Target, a dinitrogenase iron-molybdenum cofactor biosynthesis protein from Bacteroidota (the sequence may be a single domain of it): MIAITSTGNTLLAGIDKYFARCSYFLLFNETDGSHIFIENNCRTAKENAGLLAVDMLLKKGVRKVISGEFGMKVKSVLDEKKIQMILISDINKTINDIITLLKGK
Starting antibody Fv, VH then VL: VH: EVQLQESGPSLVKPSQTLSLTCSVTGDSVKDDGWSWIRKFPGNKLEYMGYIEMEGDTDYHPSLKSRISITRDTSKNQYYLQLNSVTTEDTATYYCAREELDYWGQGTSVTVSS VL: DIVLTQSPATLSVTPGDSVSLSCRASQSVRNNLHWYQQKSHESPRLLIKYAKTLQSGIPSRFSGSGSGTDFTLSINSVETEDFGMYFCQQFRNGLLTFGGGTKLEIK

The predicted pose of the binder on its target:
Amino acid sequence: MIAITSTGNTLLAGIDKYFARCSYFLLFNETDGSHIFIENNCRTAKENAGLLAVDMLLKKGVRKVISGEFGMKVKSVLDEKKIQMILISDINKTINDIITLLKGK
Amino acid sequence: EVQLQESGPSLVKPSQTLSLTCSVTGDSVKDDGWSWIRKFPGNKLEYMGYIEMEGDTDYHPSLKSRISITRDTSKNQYYLQLNSVTTEDTATYYCAREELDYWGQGTSVTVSS
Amino acid sequence: DIVLTQSPATLSVTPGDSVSLSCRASQSVRNNLHWYQQKSHESPRLLIKYAKTLQSGIPSRFSGSGSGTDFTLSINSVETEDFGMYFCQQFRNGLLTFGGGTKLEIK
């Protein structure tokens, strides 16, 4: 399972530069190519939003995360949990662009 | 090129609050994470904490009860407040980008009556 | 807490010598170990990140090796500008710590 940070809940949305406080996550299933958008409920946490987001994604079986950026503490926790981090800093890429690349692998 | 510069008092009395400013050029404070580090007499470095791009803070556990790191993105600055200082807080204080790839020159702070 | 122990505390060498500086972690930090140089009256300078990756602009005479608990910074043919303090730093388990440093000085 791959999680992708998204500014919206459609494939035309852009990658979100925020990991912990992104608007949505797209969960992409590498096995069957399916996907689902989930609203990021950790977005409004007063503190530790990044750690809450990592815990939530782990419970959904996420082993790879794609985001526009990652904070230092989140990087450390993701590395400890052996979750691959993929940085895509081109905010002009759409979620559809990213899924197309993942499917063409 | 990213440049950081610390400013603030060089002398603070015990029990007072130490307040330092880091001014940043060549990068936007809102687009990155920013740290405070200090070097004690005897060359010991201590990482104090940081404020991340998304605005959350994380502090060294030994300082958590008395430290605050904040930022003002309109001034392109971030700040350290350390409450209730003692002579053991005498050190050179550095601001640095989160990756610790760019550091300020450092500012020497003495805590003495 | 992960303690980083650097040895030796002081290393006296003649320019042109090749040297190795040790950093040992009290528990594994995988490759999350980084090296800094601090010359007199200067701020720290990042040399090597993730144990082995040379930072842009750092001379190729510097190299890093190791993983887990035992790490080495090597300087091939020390130059006069290399004298100063060297620190290792780790960031695993959410707590960033520095080693106690090695002073590289002229013999």
């Amino acid at each position: 399972m791959i999680a992708i940070t998204s500014t919206g809940n459609t494939l035309l949305a852009g990658i979100d530069k925020y990991f912990a406080r992104c608007s949505y996550f797209l969960l992409f299933n590498e096995t069957d190519g399916s996907h689902i958008f989930i609203e990021n409920n950790c977005r409004t946490a007063k503190e530790n939003a990044g750690l809450l987001a990592v815990d939530m994604l782990l419970k959904k079986g996420v082993r790879k995360v794609i985001s526009g950026e990652f904070g230092m503490k989140v990087k450390s926790v993701l590395d400890e949990k052996k979750i691959q981090m993929i940085l895509i800093s081109d905010i002009n890429k759409t979620i559809n662009d990213i899924i197309t690349l993942l499917k063409g692998k | 090129e990213v440049q950081l510069q610390e400013s603030g008092p060089s002398l603070v009395k015990p029990s007072q609050t130490l307040s330092l400013t880091c001014s940043v050029t060549g990068d936007s404070v809102k687009d990155d994470g920013w740290s405070w580090i200090r070097k004690f007499p005897g060359n010991k470095l201590e990482y104090m904490g940081y404020i991340e791009m998304e605005g959350d803070t994380d502090y060294h556990p030994s300082l958590k009860s008395r430290i605050s790191i904040t930022r003002d993105t309109s001034k392109n600055q971030y700040y350290l407040q350390l409450n209730s200082v003692t002579t053991e807080d005498t050190a050179t204080y550095y601001c640095a980008r989160e990756e610790l790839d760019y550091w300020g020159q450092g500012t020497s702070v003495t805590v003495s009556s | 807490d992960i303690v980083l122990t650097q040895s030796p505390a002081t290393l006296s060498v003649t320019p042109g010598d090749s040297v190795s500086l040790s950093c040992r972690a009290s528990q594994s930090v995988r490759n999350n170990l980084h090296w800094y140089q601090q010359k007199s009256h200067e701020s720290p300078r990042l040399l090597i990140k993730y144990a082995k990756t040379l930072q842009s602009g750092i001379p190729s005479r510097f190299s890093g090796s190791g993983s887990g608990t035992d790490f080495t910074l090597s300087i091939n043919s020390v130059e006069t500008e290399d004298f100063g303090m060297y620190f290792c730093q780790q960031f695993r388990n959410g707590l960033l710590t520095f080693g106690g440093g090695t002073k590289l000085e002229i013999k």

Residues are numbered sequentially along each chain, so antibody positions may differ from standard schemes. Nothing here comes from the bench: the structures are computed, and each effect is called from a structure prediction model's interface score. Whether any of these designs really binds is unknown.

The modelled site combines target loops with a helical surface. The loops supply Lys17, Tyr18, Ala20, Arg21 and Glu69; the helices supply Met72, Lys73, Ser76, Asp79 and Glu80. Met72 is the greasy centre, surrounded by charge.

VH covers the loops and part of the helical surface. In CDR-H1, Asp31 forms a salt bridge with target Lys17, while Asp32 lies uncomfortably near target Glu69. In CDR-H2, Met53 rests on Lys17, Tyr18 and Glu69, Glu54 grips the loop at Ala20 and Arg21, Asp56 pairs with Arg21, and Asp58 pairs with Lys73. Tyr47, Tyr50 and CDR-H3 Glu98 all meet Met72. VL covers the helices: Arg30 pairs with Asp79, Arg92 pairs with Glu80, and Phe91 and Leu96 lie against Met72.

Each variant below changes the working design, meaning the best one so far.

## Variant 1: VH Glu54 and Asp58

The first variant is VH p.Glu54Asp/p.Asp58Asn. It is inferior by the score, and the starting design remains the working design. Before the change, Glu54 contacts target Tyr18, Ala20 and Arg21, and its side chain hydrogen-bonds to the backbone of the last two. Asp58 forms a salt bridge with target Lys73. The model gives no trustworthy placement for either replacement. A shorter acid at 54 and a lost charge at 58 could each contribute, but this variant cannot separate them.

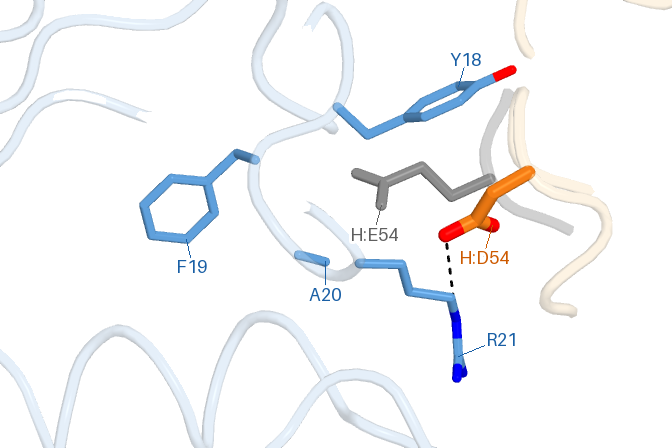
VH p.Glu54Asp beside target Tyr18, Phe19, Ala20 and Arg21, with the old side chain gray, the new one orange and the target's residues blue. Here and below, any dashes link polar atoms that lie close in one sampled model; a bond that most other predictions lack is treated as absent in the text.

## Variant 2: VH Glu54 alone

Here the only mutation is VH p.Glu54Asn. Predicted binding is reduced, so the working design is unchanged. Position 54 again starts with its hold on the target loop: contact with Tyr18, Ala20 and Arg21, plus hydrogen bonds to backbone. Asparagine is both shorter and uncharged, which probably weakens that hold next to Arg21. Its own contacts cannot be read with confidence.

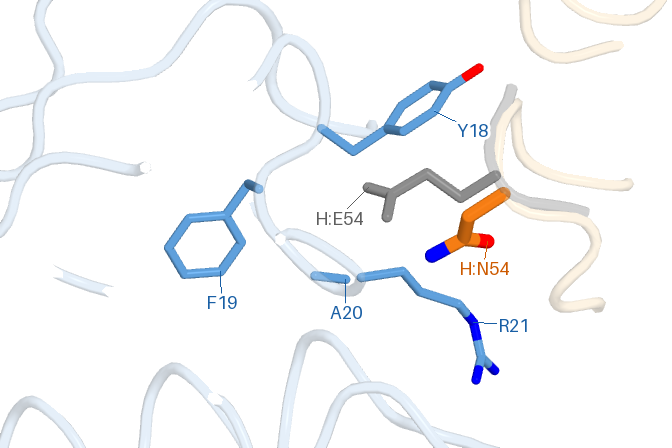
VH p.Glu54Asn near target Tyr18, Phe19, Ala20 and Arg21.

## Variant 3: VH Asp56 with VL Gly94

This variant pairs VH p.Asp56Arg with VL p.Gly94Leu. The modelled interface deteriorates, and the working design stays as it is. Asp56, in CDR-H2, begins in a salt bridge with target Arg21. Gly94, in CDR-L3, makes only marginal contact with target Ser76. Arginine at 56 would set positive charge against positive charge, a likely source of trouble. Even so, the leucine was added at the same time, and its share of the loss is unknown.

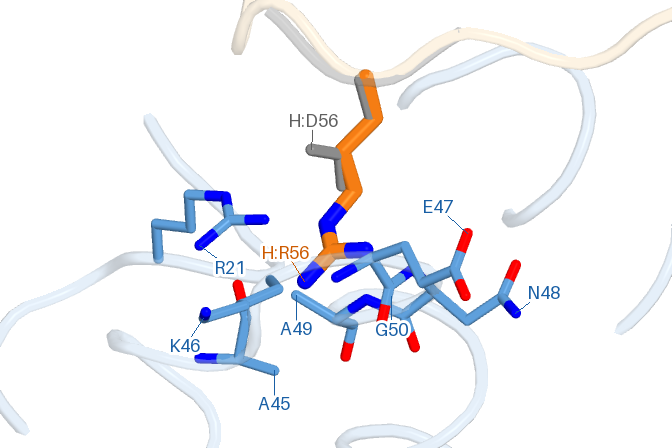
VH p.Asp56Arg, laid onto the earlier design's pose, with target Arg21, Ala45, Lys46, Glu47, Asn48, Ala49 and Gly50.

## Variant 4: VL Asn93

The mutation is VL p.Asn93Gln, a one-carbon extension that keeps the amide. It scores below the working design and is not carried forward. Asn93 sits in CDR-L3 and does little more than graze target Ser76. The new side chain has no dependable modelled position, and so slight a starting contact does not explain the drop.

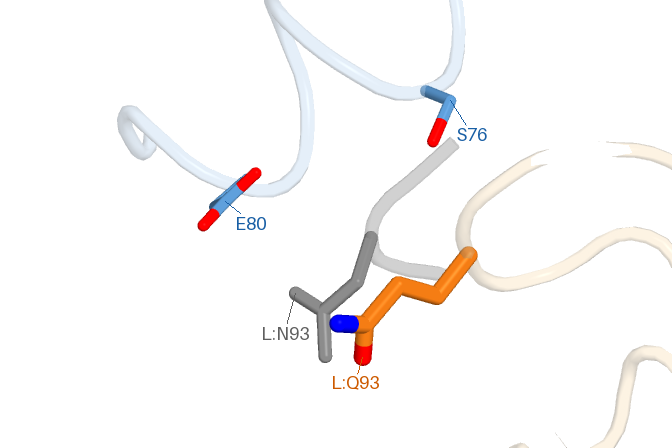
VL p.Asn93Gln near target Ser76 and Glu80.

## Variant 5: VH Asp56 again

VH p.Asp56Glu keeps the negative charge and lengthens the side chain. Predicted binding is nevertheless reduced, and aspartate is retained. The original residue forms a salt bridge with target Arg21; no reliable contacts can be assigned to glutamate. Since the charge is the same, the added length is the likelier problem. Negative charge alone, it seems, does not satisfy this position.

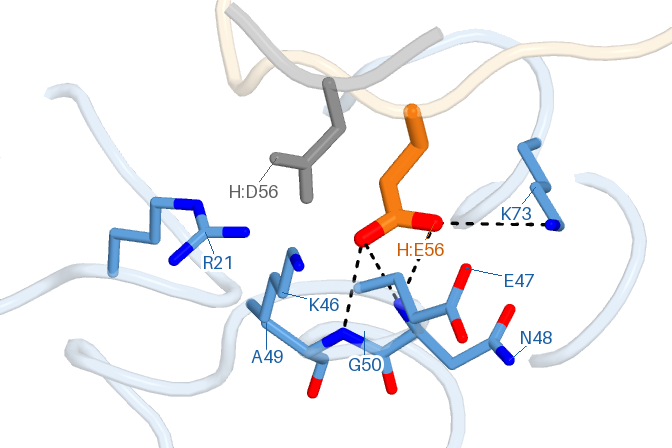
VH p.Asp56Glu with target Arg21, Lys46, Glu47, Asn48, Ala49, Gly50 and Lys73.

## Variant 6: VL Arg92

In CDR-L3, VL p.Arg92Gly removes a whole side chain. The result is inferior by the score, leaving the working design in place. Arg92 forms a salt bridge with target Glu80 on the helical side of the site. Glycine has no side chain with which to replace that charge pairing, which probably accounts for at least part of the loss.

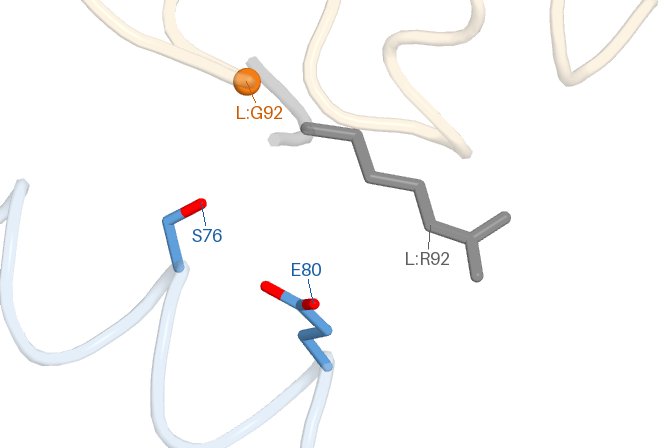
VL p.Arg92Gly near target Ser76 and Glu80.

## Variant 7: VH Asp58 alone

VH p.Asp58Lys reverses the charge at a position seen earlier only in combination. The modelled interface deteriorates, and Asp58 stays. In the working design this aspartate both touches target Lys73 and forms a salt bridge with it. A lysine there would face another lysine, so repulsion is a reasonable inference, although the model does not place the new residue convincingly.

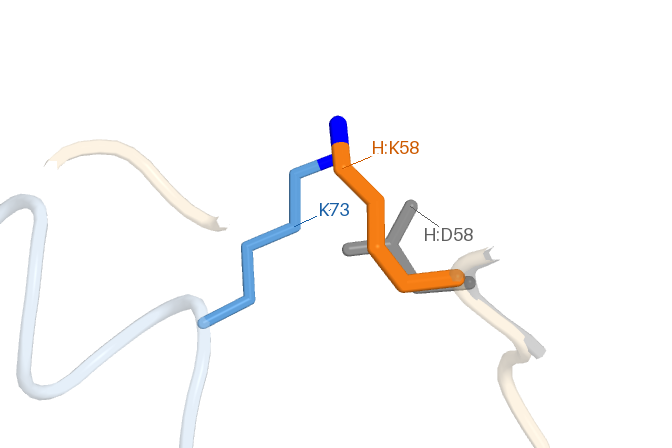
VH p.Asp58Lys, laid onto the earlier design's pose, with target Lys73.

## Variant 8: VH Tyr50 with VL Phe91

Two mutations come together: VH p.Tyr50His/VL p.Phe91Tyr. Predicted binding is improved, and this becomes the working design. The contacts shift in opposite directions. Tyr50 had rested on target Met72 and hydrogen-bonded to the backbone of Lys73; His50 keeps only a faint contact with Met72. In VL, Tyr91 preserves the ring's contact with Met72, Lys73 and Ser76, and its own backbone gains a hydrogen bond to Ser76. The gain on the VL side may outweigh the loss in VH, but the two mutations are never tested apart.

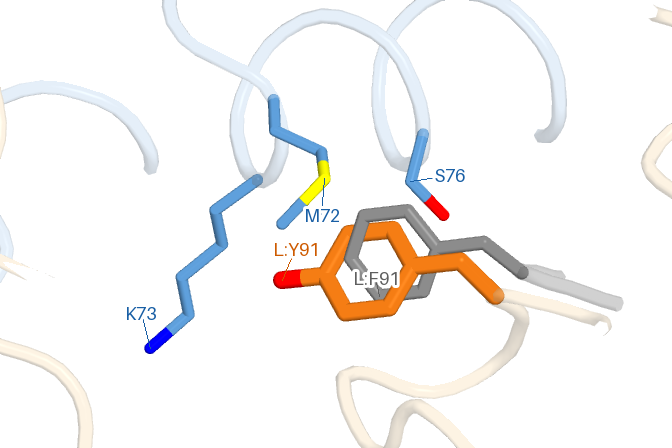
VL p.Phe91Tyr against target Met72, Lys73 and Ser76.

## Variant 9: VL Tyr91

The next mutation, VL p.Tyr91Gln, exchanges the new aromatic ring for a polar, flexible chain. It is far inferior by the score, and Tyr91 is kept. That ring covers target Met72, Lys73 and Ser76, at the heart of the VL contact. Glutamine is not positioned with any certainty. It lacks the broad, flat surface of an aromatic residue, a probable reason for so large a drop.

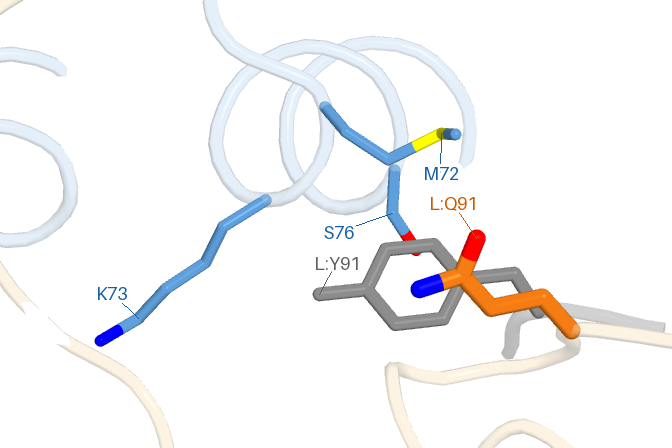
VL p.Tyr91Gln at target Met72, Lys73 and Ser76.

## Variant 10: VH Glu52

VH p.Glu52Leu replaces an acid in CDR-H2 with a greasy side chain. Predicted binding is greatly reduced, and the working design does not change. Glu52 has only a slight contact with target Lys73, so the size of the effect exceeds what the contacts show. Losing a negative charge close to a lysine may be part of it.

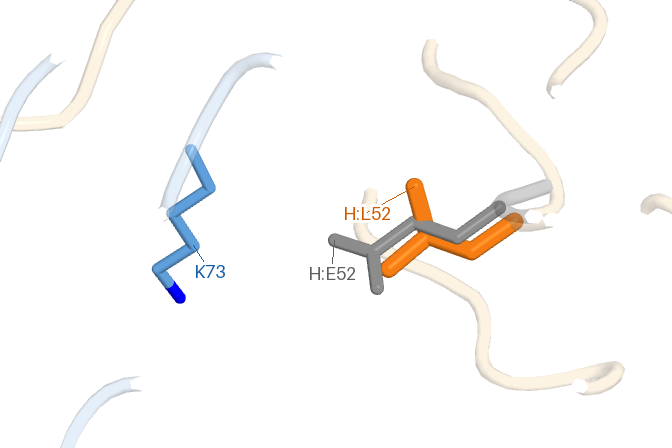
VH p.Glu52Leu, laid onto the earlier design's pose, with target Lys73.

## Variant 11: VH Glu52, a shorter acid

At the same position, VH p.Glu52Asp keeps the charge and shortens the side chain. The modelled interface improves, and the aspartate is carried forward. The contacts do not say why: Asp52 holds no steady contact with the target, and the backbone hydrogen bond from VL Tyr91 to target Ser76 disappears. That bond, then, is evidently not indispensable to a good score.

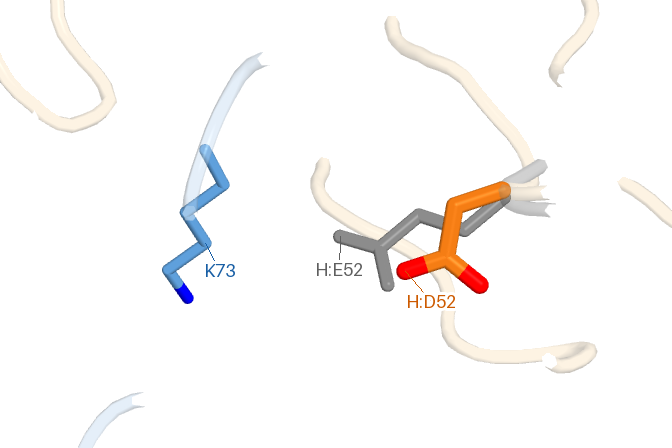
VH p.Glu52Asp near target Lys73.

## Variant 12: VH Met53

VH p.Met53Tyr puts an aromatic residue in the middle of CDR-H2. It is far superior by the score and becomes the working design. Met53 had rested on target Lys17, Tyr18 and Glu69. Tyr53 keeps those neighbours, extends to Phe70 and Gly71, and hydrogen-bonds through its side chain to the backbone of Lys17, Phe19 and Glu69. Neighbouring Glu54 also gains contact with Phe19, while VL Leu96 gives up its contact with Met72. The likely advantage is a side chain that offers both a broad ring and a polar group.

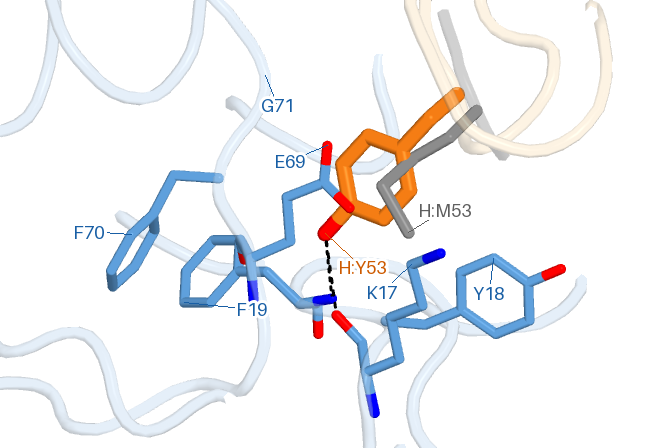
VH p.Met53Tyr among target Lys17, Tyr18, Phe19, Glu69, Phe70 and Gly71.

## Variant 13: VL Asn93, a larger residue

VL p.Asn93Tyr brings an aromatic ring to CDR-L3. Predicted binding is reduced, so asparagine remains. Asn93 has only light contact with target Ser76 and Glu80, whereas Tyr93 settles firmly against Glu80. Elsewhere, VH Glu54 loses its contact with Arg21, and VH Glu99 loses its contact with Met72. The local gain probably fails to repay those losses.

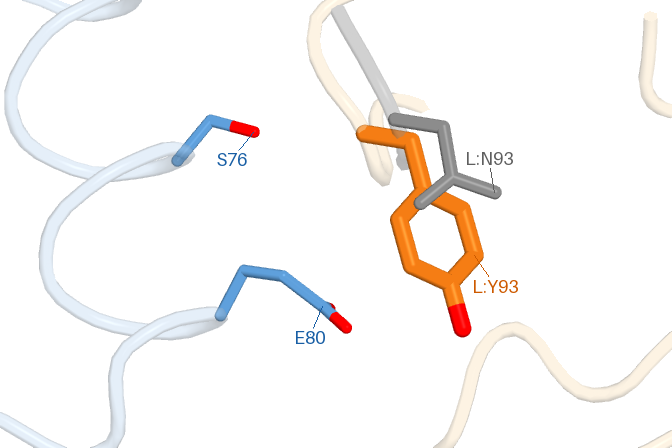
VL p.Asn93Tyr beside target Ser76 and Glu80.

## Variant 14: VH Glu98

In CDR-H3, VH p.Glu98Leu trades an acid for a hydrophobic residue. The modelled interface deteriorates badly, and Glu98 stays. It lies against target Met72 and hydrogen-bonds through its side chain to that residue's backbone. Leucine might seem a natural partner for methionine, but its side chain cannot form that hydrogen bond, a plausible cause of the loss.

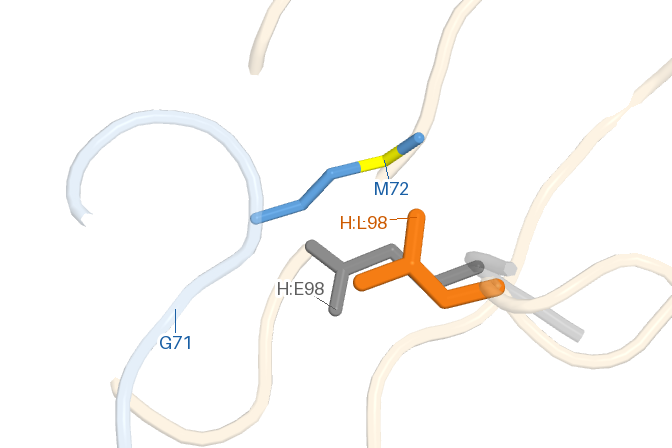
VH p.Glu98Leu at target Gly71 and Met72.

## Variant 15: VH Tyr53

VH p.Tyr53Asn replaces the tyrosine with a small polar residue. The variant is inferior by the score, and Tyr53 is retained. Asn53 has only weak contact with target Lys17, Tyr18 and Glu69, and the tyrosine's hydrogen bonds are gone. Glu54 also loses its contact with Phe19, although VL Leu96 regains Met72. Polarity without the ring's size appears insufficient here.

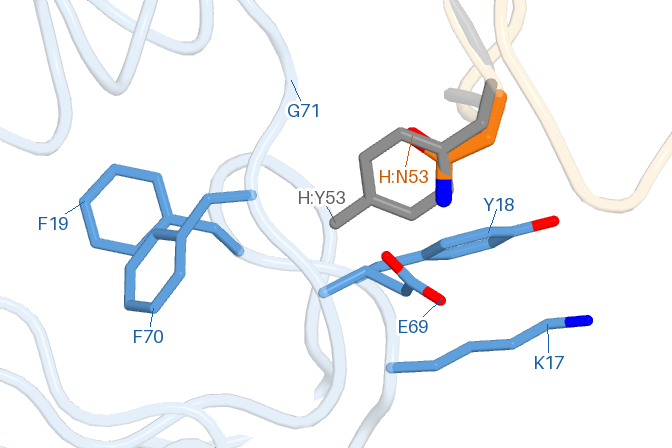
VH p.Tyr53Asn near target Lys17, Tyr18, Phe19, Glu69, Phe70 and Gly71.

## The final design and what the target wants

The best design overall is the one reached with VH p.Met53Tyr. It also carries VH p.Tyr50His, VH p.Glu52Asp and VL p.Phe91Tyr, and its predicted binding is far superior to that of the start.

Final design, VH then VL: VH: EVQLQESGPSLVKPSQTLSLTCSVTGDSVKDDGWSWIRKFPGNKLEYMGHIDYEGDTDYHPSLKSRISITRDTSKNQYYLQLNSVTTEDTATYYCAREELDYWGQGTSVTVSS VL: DIVLTQSPATLSVTPGDSVSLSCRASQSVRNNLHWYQQKSHESPRLLIKYAKTLQSGIPSRFSGSGSGTDFTLSINSVETEDFGMYFCQQYRNGLLTFGGGTKLEIK

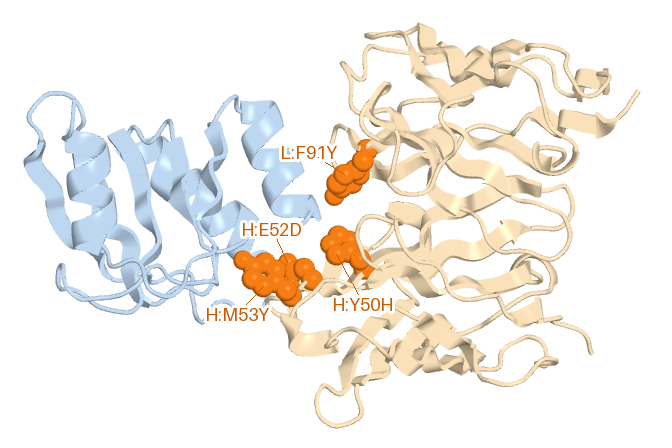
The whole final complex, with the target pale blue, the binder pale orange and the side chains that differ from the start shown as orange spheres.

The predictions favor a binder that reads this surface as a greasy centre within a charged rim. At the loops, VH position 53 favors tyrosine, which has both size and polarity; methionine and asparagine each score lower. Next to it, Glu54 holds the backbone of Phe19, Ala20 and Arg21. Asparagine is worse there, and aspartate is also doubtful, though it was tested only alongside another mutation.

The target's basic residues call for acids of the right length. Aspartate is preferred at VH 56, facing Arg21, and glutamate does not substitute for it. Asp58 suits Lys73, where lysine is a poor choice. At VH 52 a short acid is favored and leucine strongly disfavored, though the contacts explain little of this. Asp31 with Lys17 and Glu99 with Lys75 look useful in the model, but neither binder residue was varied.

Around Met72, VL position 91 needs an aromatic ring. Tyrosine may be better than phenylalanine, but that change arrived together with VH p.Tyr50His. VH Glu98 should keep its acid, despite its greasy neighbour. On the acidic side of the helices, VL Arg92 suits Glu80, and Arg30 pairs with Asp79 and Glu80 but was never tested. VL Asn93 is best left alone, since both larger replacements score worse.

The main things to avoid are positive charge facing Arg21 or Lys73, greasy replacements for acids that already fit, and new local contacts that disturb established ones.